# A minibinder interface on Rhizobiaceae ribonuclease H

The starting design is a 77-residue helical minibinder that sits against a helical stretch and neighboring loop of ribonuclease H from Rhizobiaceae. None of these binders has been made or assayed, so every structure and binding effect is a computed prediction.

Target sequence: MVNVYADGSFRQTSSTGGWAFVVFQNGQEIHRAHGFATGMSNNSFELMAVLKATAWIATERASTSATIWTDSRQTVKGCQISRAIWRNNGWRRIEANPKKRKRVIQDAALWKELDHQLTANPHIRIAWCRGHDDIPGNELADAMARTAAMETHVTIG

Starting design: NFFFELYRYLAPLFDDPEDREELRLFLMRMMKQFREDRRGRGRGRSRGRSSSAASRRRAARAASRAALARLLRYYHQ

Co-folded model of the target and the binder:
Amino acid sequence: MVNVYADGSFRQTSSTGGWAFVVFQNGQEIHRAHGFATGMSNNSFELMAVLKATAWIATERASTSATIWTDSRQTVKGCQISRAIWRNNGWRRIEANPKKRKRVIQDAALWKELDHQLTANPHIRIAWCRGHDDIPGNELADAMARTAAMETHVTIG
Amino acid sequence: NFFFELYRYLAPLFDDPEDREELRLFLMRMMKQFREDRRGRGRGRSRGRSSSAASRRRAARAASRAALARLLRYYHQ
């Protein structure tokens, strides 16, 4: 059984963000990763963390039952419910209001890729855990994501 | 009505009214397709169609049934 904790962080003041995940197998940490990007939003980095974790499991633990834990309810609901609705509607939101003709899904490209990966890897499950509730894997991923978001502002071109 | 019960169960999972409305509209679409499939099955009209349009309609209905099946797994957890 593989358990992954994923988290994202976004600094509004610098418009920079980080994502991170930590992988446990049989109670032991076996892998961790993090990354950085500019722009986007907090929800974007929460989603990116889950996508990066999903991609790692698909490659490195392809046949092992796995759960990715996130404290983002929007990411969990998107994985469990909304992506199927969006896929069924051509990756546009279902709206009755004609004035909202765009019907844009925020972060649609990330959602399409995550949907592809989760569909190809049915042994990967996405679940919610309470943030800031003394869950060590979640706290570690949170700290790594925050550090990644802060480190990017010291880059000199 | 099963689709109404499913909406009542799933809608509280969403805080955003726009997400709840999207769910409602999706479930209404599924209900309409389910009724149409039952009418077609009862008349035996699904056999023998081979046009491109008919193939695309069958594919769309299959995709919709798959989407509904995914939602039902969460409902029965």

Target residues are labeled as such; all others are the binder's. On helix 2, Asp19 and Glu22 form salt bridges with target Arg93, Leu25 and Phe26 lie against target Ile94 and nearby residues, and Arg29 hydrogen-bonds to target Asn89. Helix 3 runs along the target from Gln80 to Asn88, while Phe14, in a loop, rests on target Lys77 and Ile81. Each variant is built on and compared with the working design, the best so far.

## Helix 2 and the target loop

Glu18Asp + Leu23Tyr + Leu25Phe + Phe26His alters helix 2. Glu18 grazes target Arg93 and Leu23 target Ile85, while Leu25 covers target Ile94, Glu95 and Ala96, and Phe26 meets target Ile85, Asn88 and Ile94. Predicted binding is greatly reduced, and the starting design stays. The variant cannot be placed reliably, so poorer hydrophobic packing is only a possible explanation.

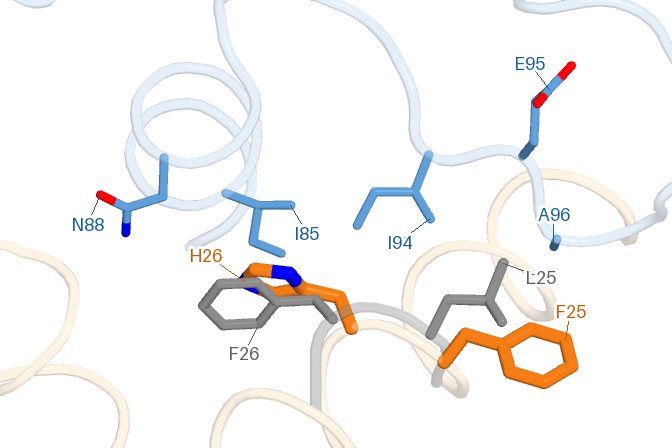
Phe26His and Leu25Phe, with old side chains in gray and new ones in orange, beside target Ile85, Asn88, Ile94 and Ala96 in blue. In every panel, a dashed line is a polar contact in that particular model; the description keeps to bonds found in a majority of the models.

In Leu13Gln + Glu18Asp + Glu22Asp + Ala67Ser, the outgoing Leu13 skims target Lys77 and Ile81, Glu18 skims target Arg93, and Ala67 rests on target Ala84. Glu22 pairs with target Arg93, lies against target Ile85, and hydrogen-bonds to the target's Trp86 and Ile94 backbone. Predicted binding is improved, and this becomes the working design.

Gln13 hydrogen-bonds to target Lys77, and Ser67 to target Asn88, which loses its contacts with Ser64 and Phe26. Asp22 keeps the glutamate's polar contacts, and both new aspartates form salt bridges with target Arg103. Shorter acids may suit this arginine-rich loop, though no substitution can be credited alone.

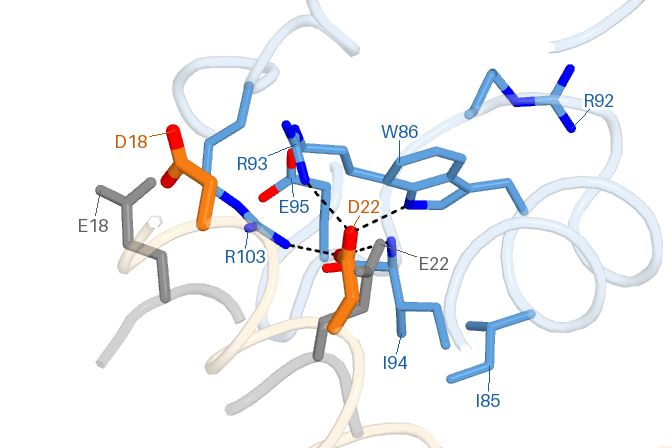
Glu22Asp and Glu18Asp with target Trp86, Arg93, Ile94 and Arg103.

Leu25Trp + Ser64Gln replaces the leucine over target Ile94, Glu95 and Ala96 and a serine that now has no stable partner. The result is a predicted loss, and the pair is dropped. Trp25 retains target Ile94 and Ala96 but not Glu95, and Gln64 only brushes target Asn88. The extra bulk seems to offer no better fit.

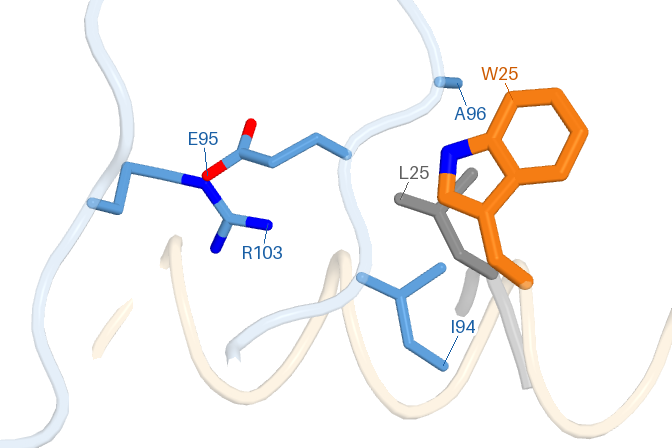
Leu25Trp with target Ile94, Glu95, Ala96 and Arg103.

Leu10Lys + Asp15Ser + Asp22Gly + Leu25Val changes two marginal contacts, Leu10 with target Ile81 and Asp15 with target Arg73. It also replaces Asp22, bonded to target Trp86, Arg93, Ile94 and Arg103, and Leu25 on the target loop. This is expected to reduce affinity sharply, and the working design stands. No dependable binding position emerges. Glycine has no side chain to sustain the bonds of Asp22, making it a plausible contributor.

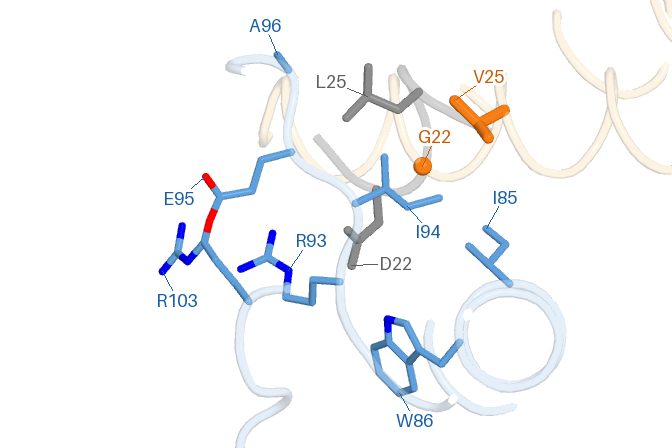
Asp22Gly and Leu25Val with target Trp86, Arg93, Ile94, Ala96 and Arg103.

## The target's helical face and Arg93

Phe14Leu + Tyr74Val exchanges two aromatic residues, Phe14 on target Lys77 and Ile81 and Tyr74 on target Gln80. It brings a predicted gain, and both substitutions join the working design. Leu14 keeps the contact with target Ile81, while Val74 hardly reaches the target.

Elsewhere, Gln13 gains contact with target Ile81, and Phe26 and Ser64 regain target Asn88. Ser67 loses its bond to that asparagine, and Arg70 is no longer close to target Arg87. Smaller side chains may let the binder settle more comfortably against the helix.

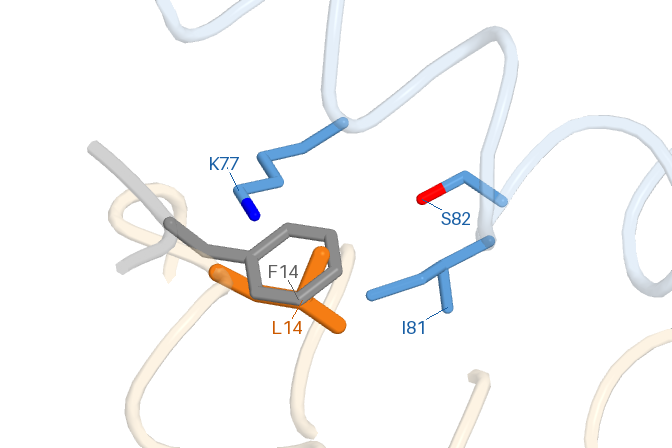
Phe14Leu with target Lys77, Ile81 and Ser82.

Asp19Gln + Arg70Met removes two charges. Asp19 pairs with target Arg93, and Arg70 lies on target Ala84 near the similarly charged target Arg83. Predicted binding is reduced, so neither is kept. Gln19 turns to target Ser82 and Trp86, and Met70 lies against target Arg83 and Ala84. Losing the salt bridge may cost more than relieving the repulsion returns.

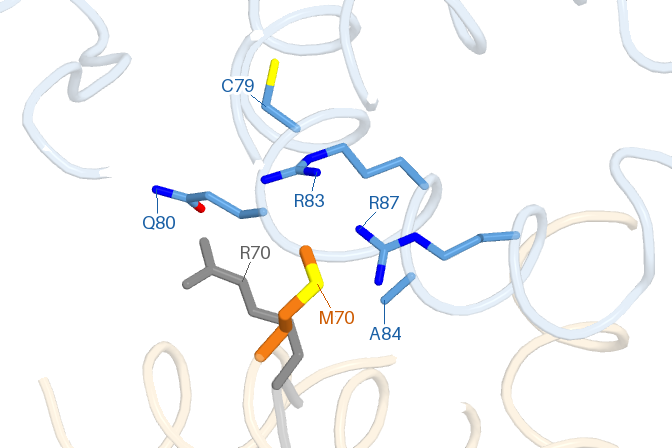
Arg70Met with target Gln80, Arg83, Ala84 and Arg87.

Leu14Thr + Asp19Met + Arg29Ser + Ala63Gln spans the interface. Leu14 touches target Ile81, Asp19 pairs with target Arg93, Arg29 meets target Asn89 and Ile94, and Ala63 grazes target Asn88. A large predicted loss rules the variant out. Its placement is too uncertain to read contacts from, but giving up a hydrophobic side chain, an acid and a long hydrogen-bond donor together is a likely cause.

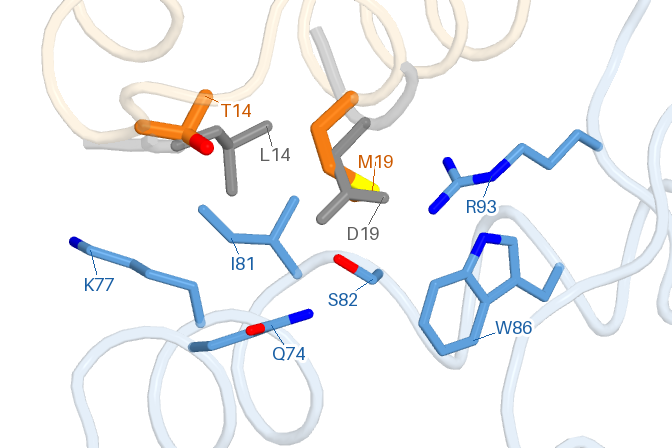
Asp19Met and Leu14Thr with target Lys77, Ile81, Trp86 and Arg93.

Asp19Glu + Asp22Phe + Phe26Tyr + Ser67Gln alters two acids paired with target Arg93, the ring on target Ile85 and Asn88, and the serine now bonded to the backbone of target Ala84. Predicted binding falls steeply, and the variant is discarded. The model finds no convincing arrangement for the complex. Phenylalanine cannot replace the polar bonds of Asp22, which probably contributes.

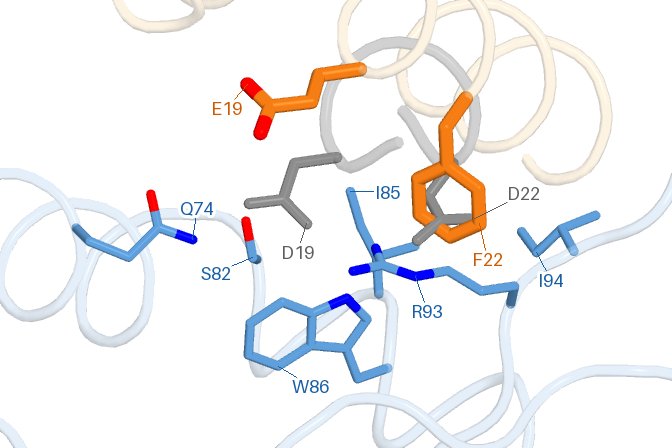
Asp22Phe and Asp19Glu, with the variant overlaid on the earlier design's pose, near target Ser82, Trp86, Arg93 and Ile94.

## The binder's acidic stretch and its neighbors

Asp15Val + Ser52Arg replaces an aspartate that now forms a salt bridge with target Arg73 and a serine with no lasting target contact. Predicted binding is essentially unchanged, and the working design is retained. Val15 just reaches target Arg73 and Gln74, and Arg52 finds no regular partner. This salt bridge appears to add little, as is common for charge pairs exposed to water.

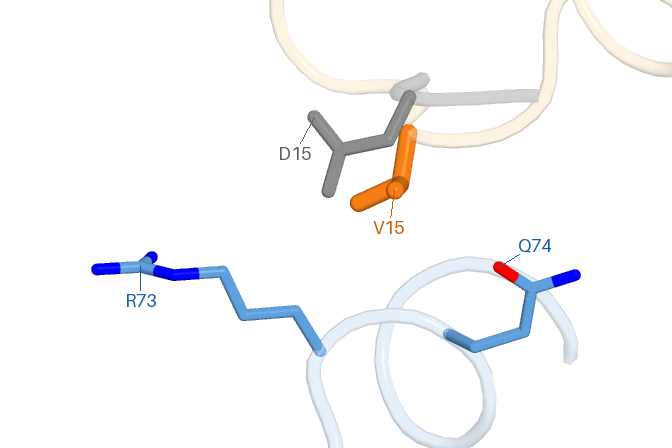
Asp15Val with target Arg73 and Gln74.

In Gln13His + Asp18Glu + Ser64Leu + Ser67Ala, the outgoing Gln13 contacts target Lys77 and Ile81, and Asp18 target Arg93 and Arg103. Ser64 and Ser67 hydrogen-bond to the target's Asn88 and Ala84 backbone, respectively. The predicted loss is large, and nothing carries forward. His13 still bonds to target Lys77 but leaves target Ile81, and Glu18 pairs with both arginines. Neither Leu64 nor Ala67 has a hydroxyl, so the lost serine bonds may outweigh the added salt bridge.

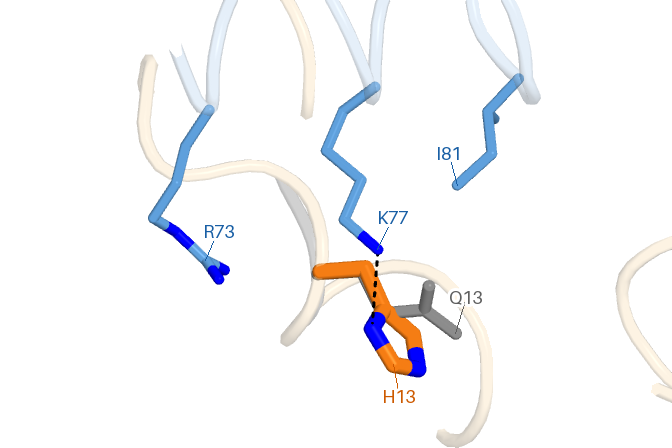
Gln13His with target Arg73, Lys77 and Ile81.

Asp19Glu + Phe26His lengthens an acid paired with target Arg93 and changes the ring on target Ile85 and Asn88. It is expected to reduce affinity and is not adopted. Glu19 leaves the arginine for target Gln74, Ser82 and Trp86. His26 keeps the ring's partners and adds target Ile94, but Ser64 and Ser67 lose their hydrogen bonds. Charge alone seems insufficient at position 19, although the more polar ring could also be responsible.

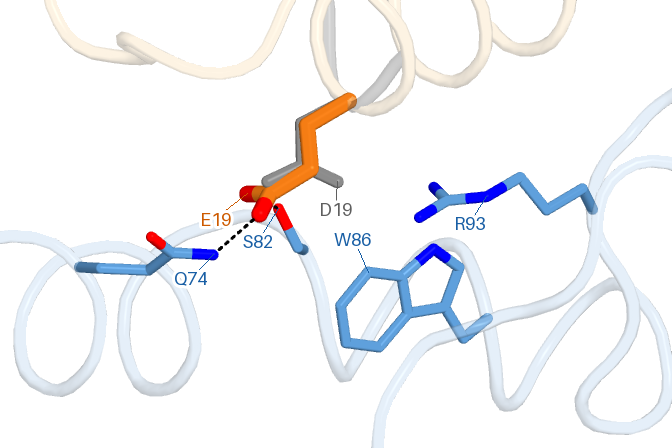
Asp19Glu with target Gln74, Ser82, Trp86 and Arg93.

Leu10Trp + Asp22Gln + Leu25Ile + Arg70Met replaces Leu10 on target Ile81, Asp22 among target Trp86, Arg93 and Ile94, Leu25 on target Ile94 and Ala96, and Arg70 on target Ala84. Predicted binding is strongly reduced, leaving the working design in place. Trp10 and Met70 both find the target helix. Gln22, however, trades the aspartate's polar contacts for a bond to the backbone of target Arg92, and Ile25 disengages. The missing charge and altered branching probably loosen the hold on the target loop.

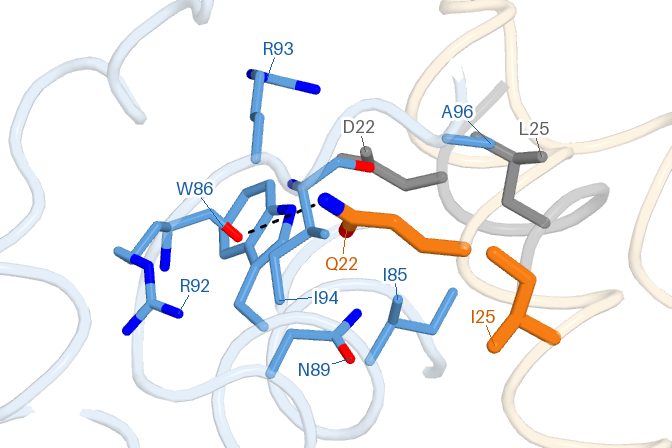
Asp22Gln and Leu25Ile with target Trp86, Arg92, Arg93, Ile94 and Ala96.

## Helices 2 and 3 around target Ala84 and Ile85

Arg29His + Ser67Tyr changes the arginine that meets target Asn89 and Ile94 and the serine bonded to target Ala84. The variant is set aside with a large predicted loss. His29 loses the hydrogen bond and only grazes target Ile94. Tyr67 bonds to the backbone of target Ile81 and covers target Ala84 and Ile85, which lose contact with Arg70 and Leu71, respectively. Histidine may be too short, and tyrosine may crowd its neighbors.

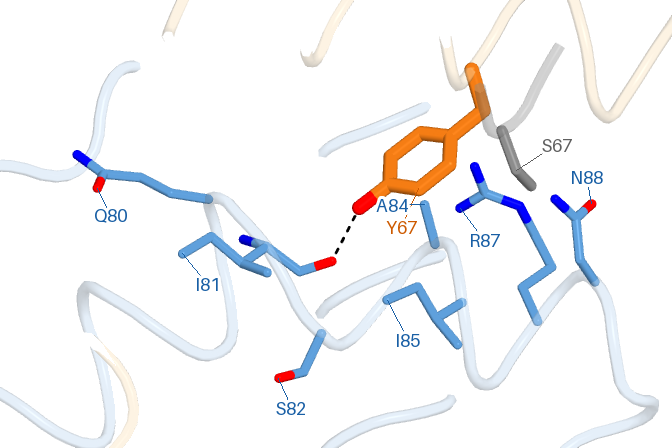
Ser67Tyr with target Ile81, Ala84, Ile85 and Asn88.

Leu23Phe + Leu25Phe + Ser64Asn + Leu71Met involves Leu23 on target Ile85, Leu25 on target Ile94 and Ala96, Ser64 bonded to target Asn88, and Leu71 on target Ile81 and Ile85. Expected affinity is much lower, and the substitutions are dropped. Most of their contacts survive, so these do not readily explain the size of the loss. Phe25 does leave target Ala96, and the bonds from Asp22 to target Trp86 and from Ser67 to target Ala84 disappear, suggesting that added bulk shifts the fit.

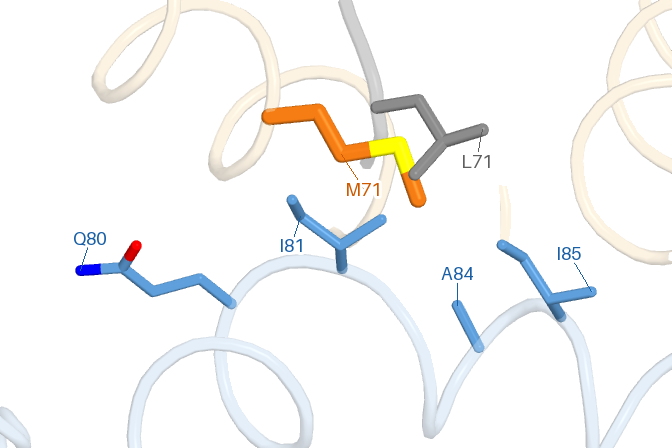
Leu71Met with target Gln80, Ile81, Ala84 and Ile85.

Gln13Phe + Ser67Gln + Arg70Tyr + Leu71Tyr replaces Gln13 at target Lys77 and Ile81, Ser67 and Arg70 at target Ala84, and Leu71 at target Ile81 and Ile85. Predicted binding is greatly reduced, and the working design stays. Phe13 and Gln67 touch the target without the former hydrogen bonds, and Tyr70 only skims target Gln80. Tyr71 bonds to the backbone of target Ile81 but gives up target Ile85. Lost polar contacts and poorer packing may both contribute.

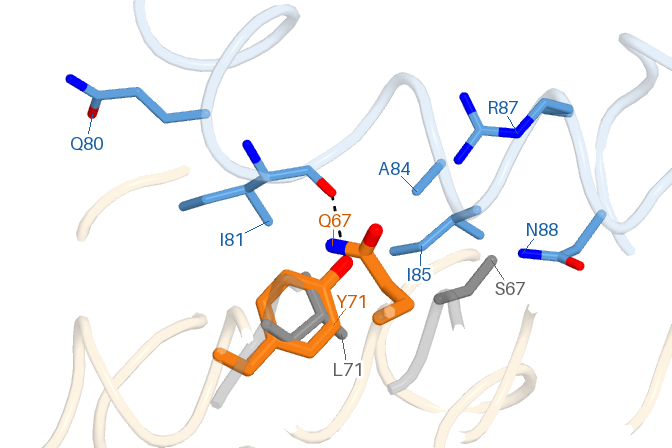
Ser67Gln and Leu71Tyr with target Ile81, Ala84, Ile85 and Asn88.

Leu23Glu + Leu71Ser exchanges two leucines that share target Ile85, with Leu71 also touching target Ile81. It gives a large predicted loss and is not kept. No trustworthy placement is found, but a charged side chain and a small polar one are probably poor partners for these isoleucines.

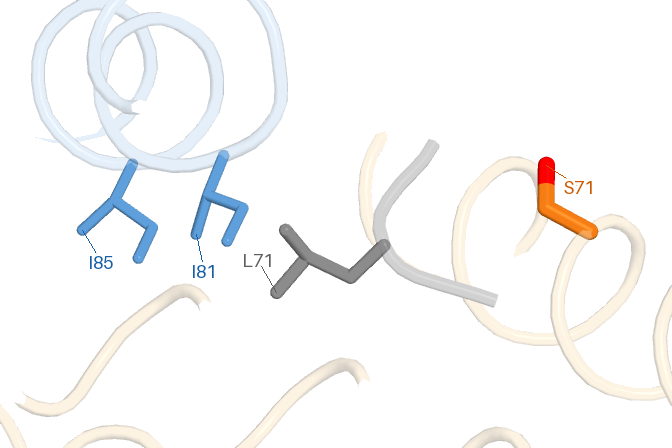
Leu71Ser, with the variant overlaid on the earlier design's pose, beside target Ile81 and Ile85.

## The whole interface

The best design carries Leu13Gln + Phe14Leu + Glu18Asp + Glu22Asp + Ala67Ser + Tyr74Val. Its predicted binding is greatly improved over the start, and its interface is modelled with confidence.

Final design: NFFFELYRYLAPQLDDPDDREDLRLFLMRMMKQFREDRRGRGRGRSRGRSSSAASRRRAARAASRASLARLLRVYHQ

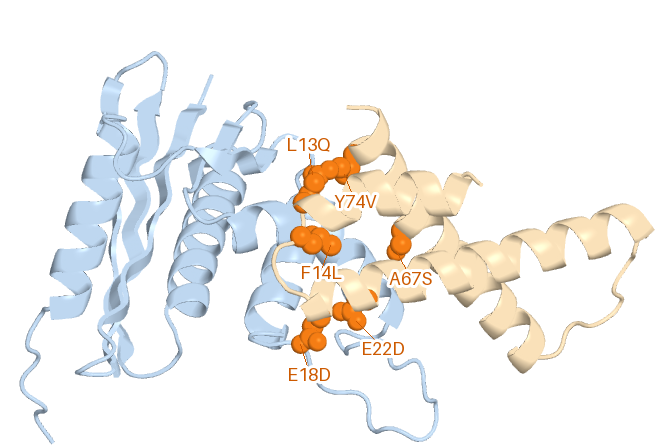
The final complex, with the target in pale blue, the binder in pale orange and side chains that differ from the start as orange spheres.

Because every variant combines substitutions, preferences at single positions are inferences. The predictions favor short acids facing target Arg93 and Arg103: Asp18, Asp19 and Asp22, which also hydrogen-bonds to the target's Trp86 and Ile94 backbone. Asp16 joins this cluster, whereas the salt bridge from Asp15 appears dispensable.

They also favor leucines on the target's hydrophobic residues, with positions 10, 14, 23 and 71 covering target Ile81 and Ile85, and position 25 on target Ile94 and Ala96. Phe26 adds packing against target Ile85. Around these, the preferred hydrogen bonds run from Gln13 to target Lys77, Arg29 to target Asn89, Ser64 to target Asn88 and Ser67 to the backbone of target Ala84.

The predictions argue against neutralizing or lengthening Asp19 and Asp22, putting polar residues in place of those leucines, and adding bulk at positions 23, 25, 64 and 67.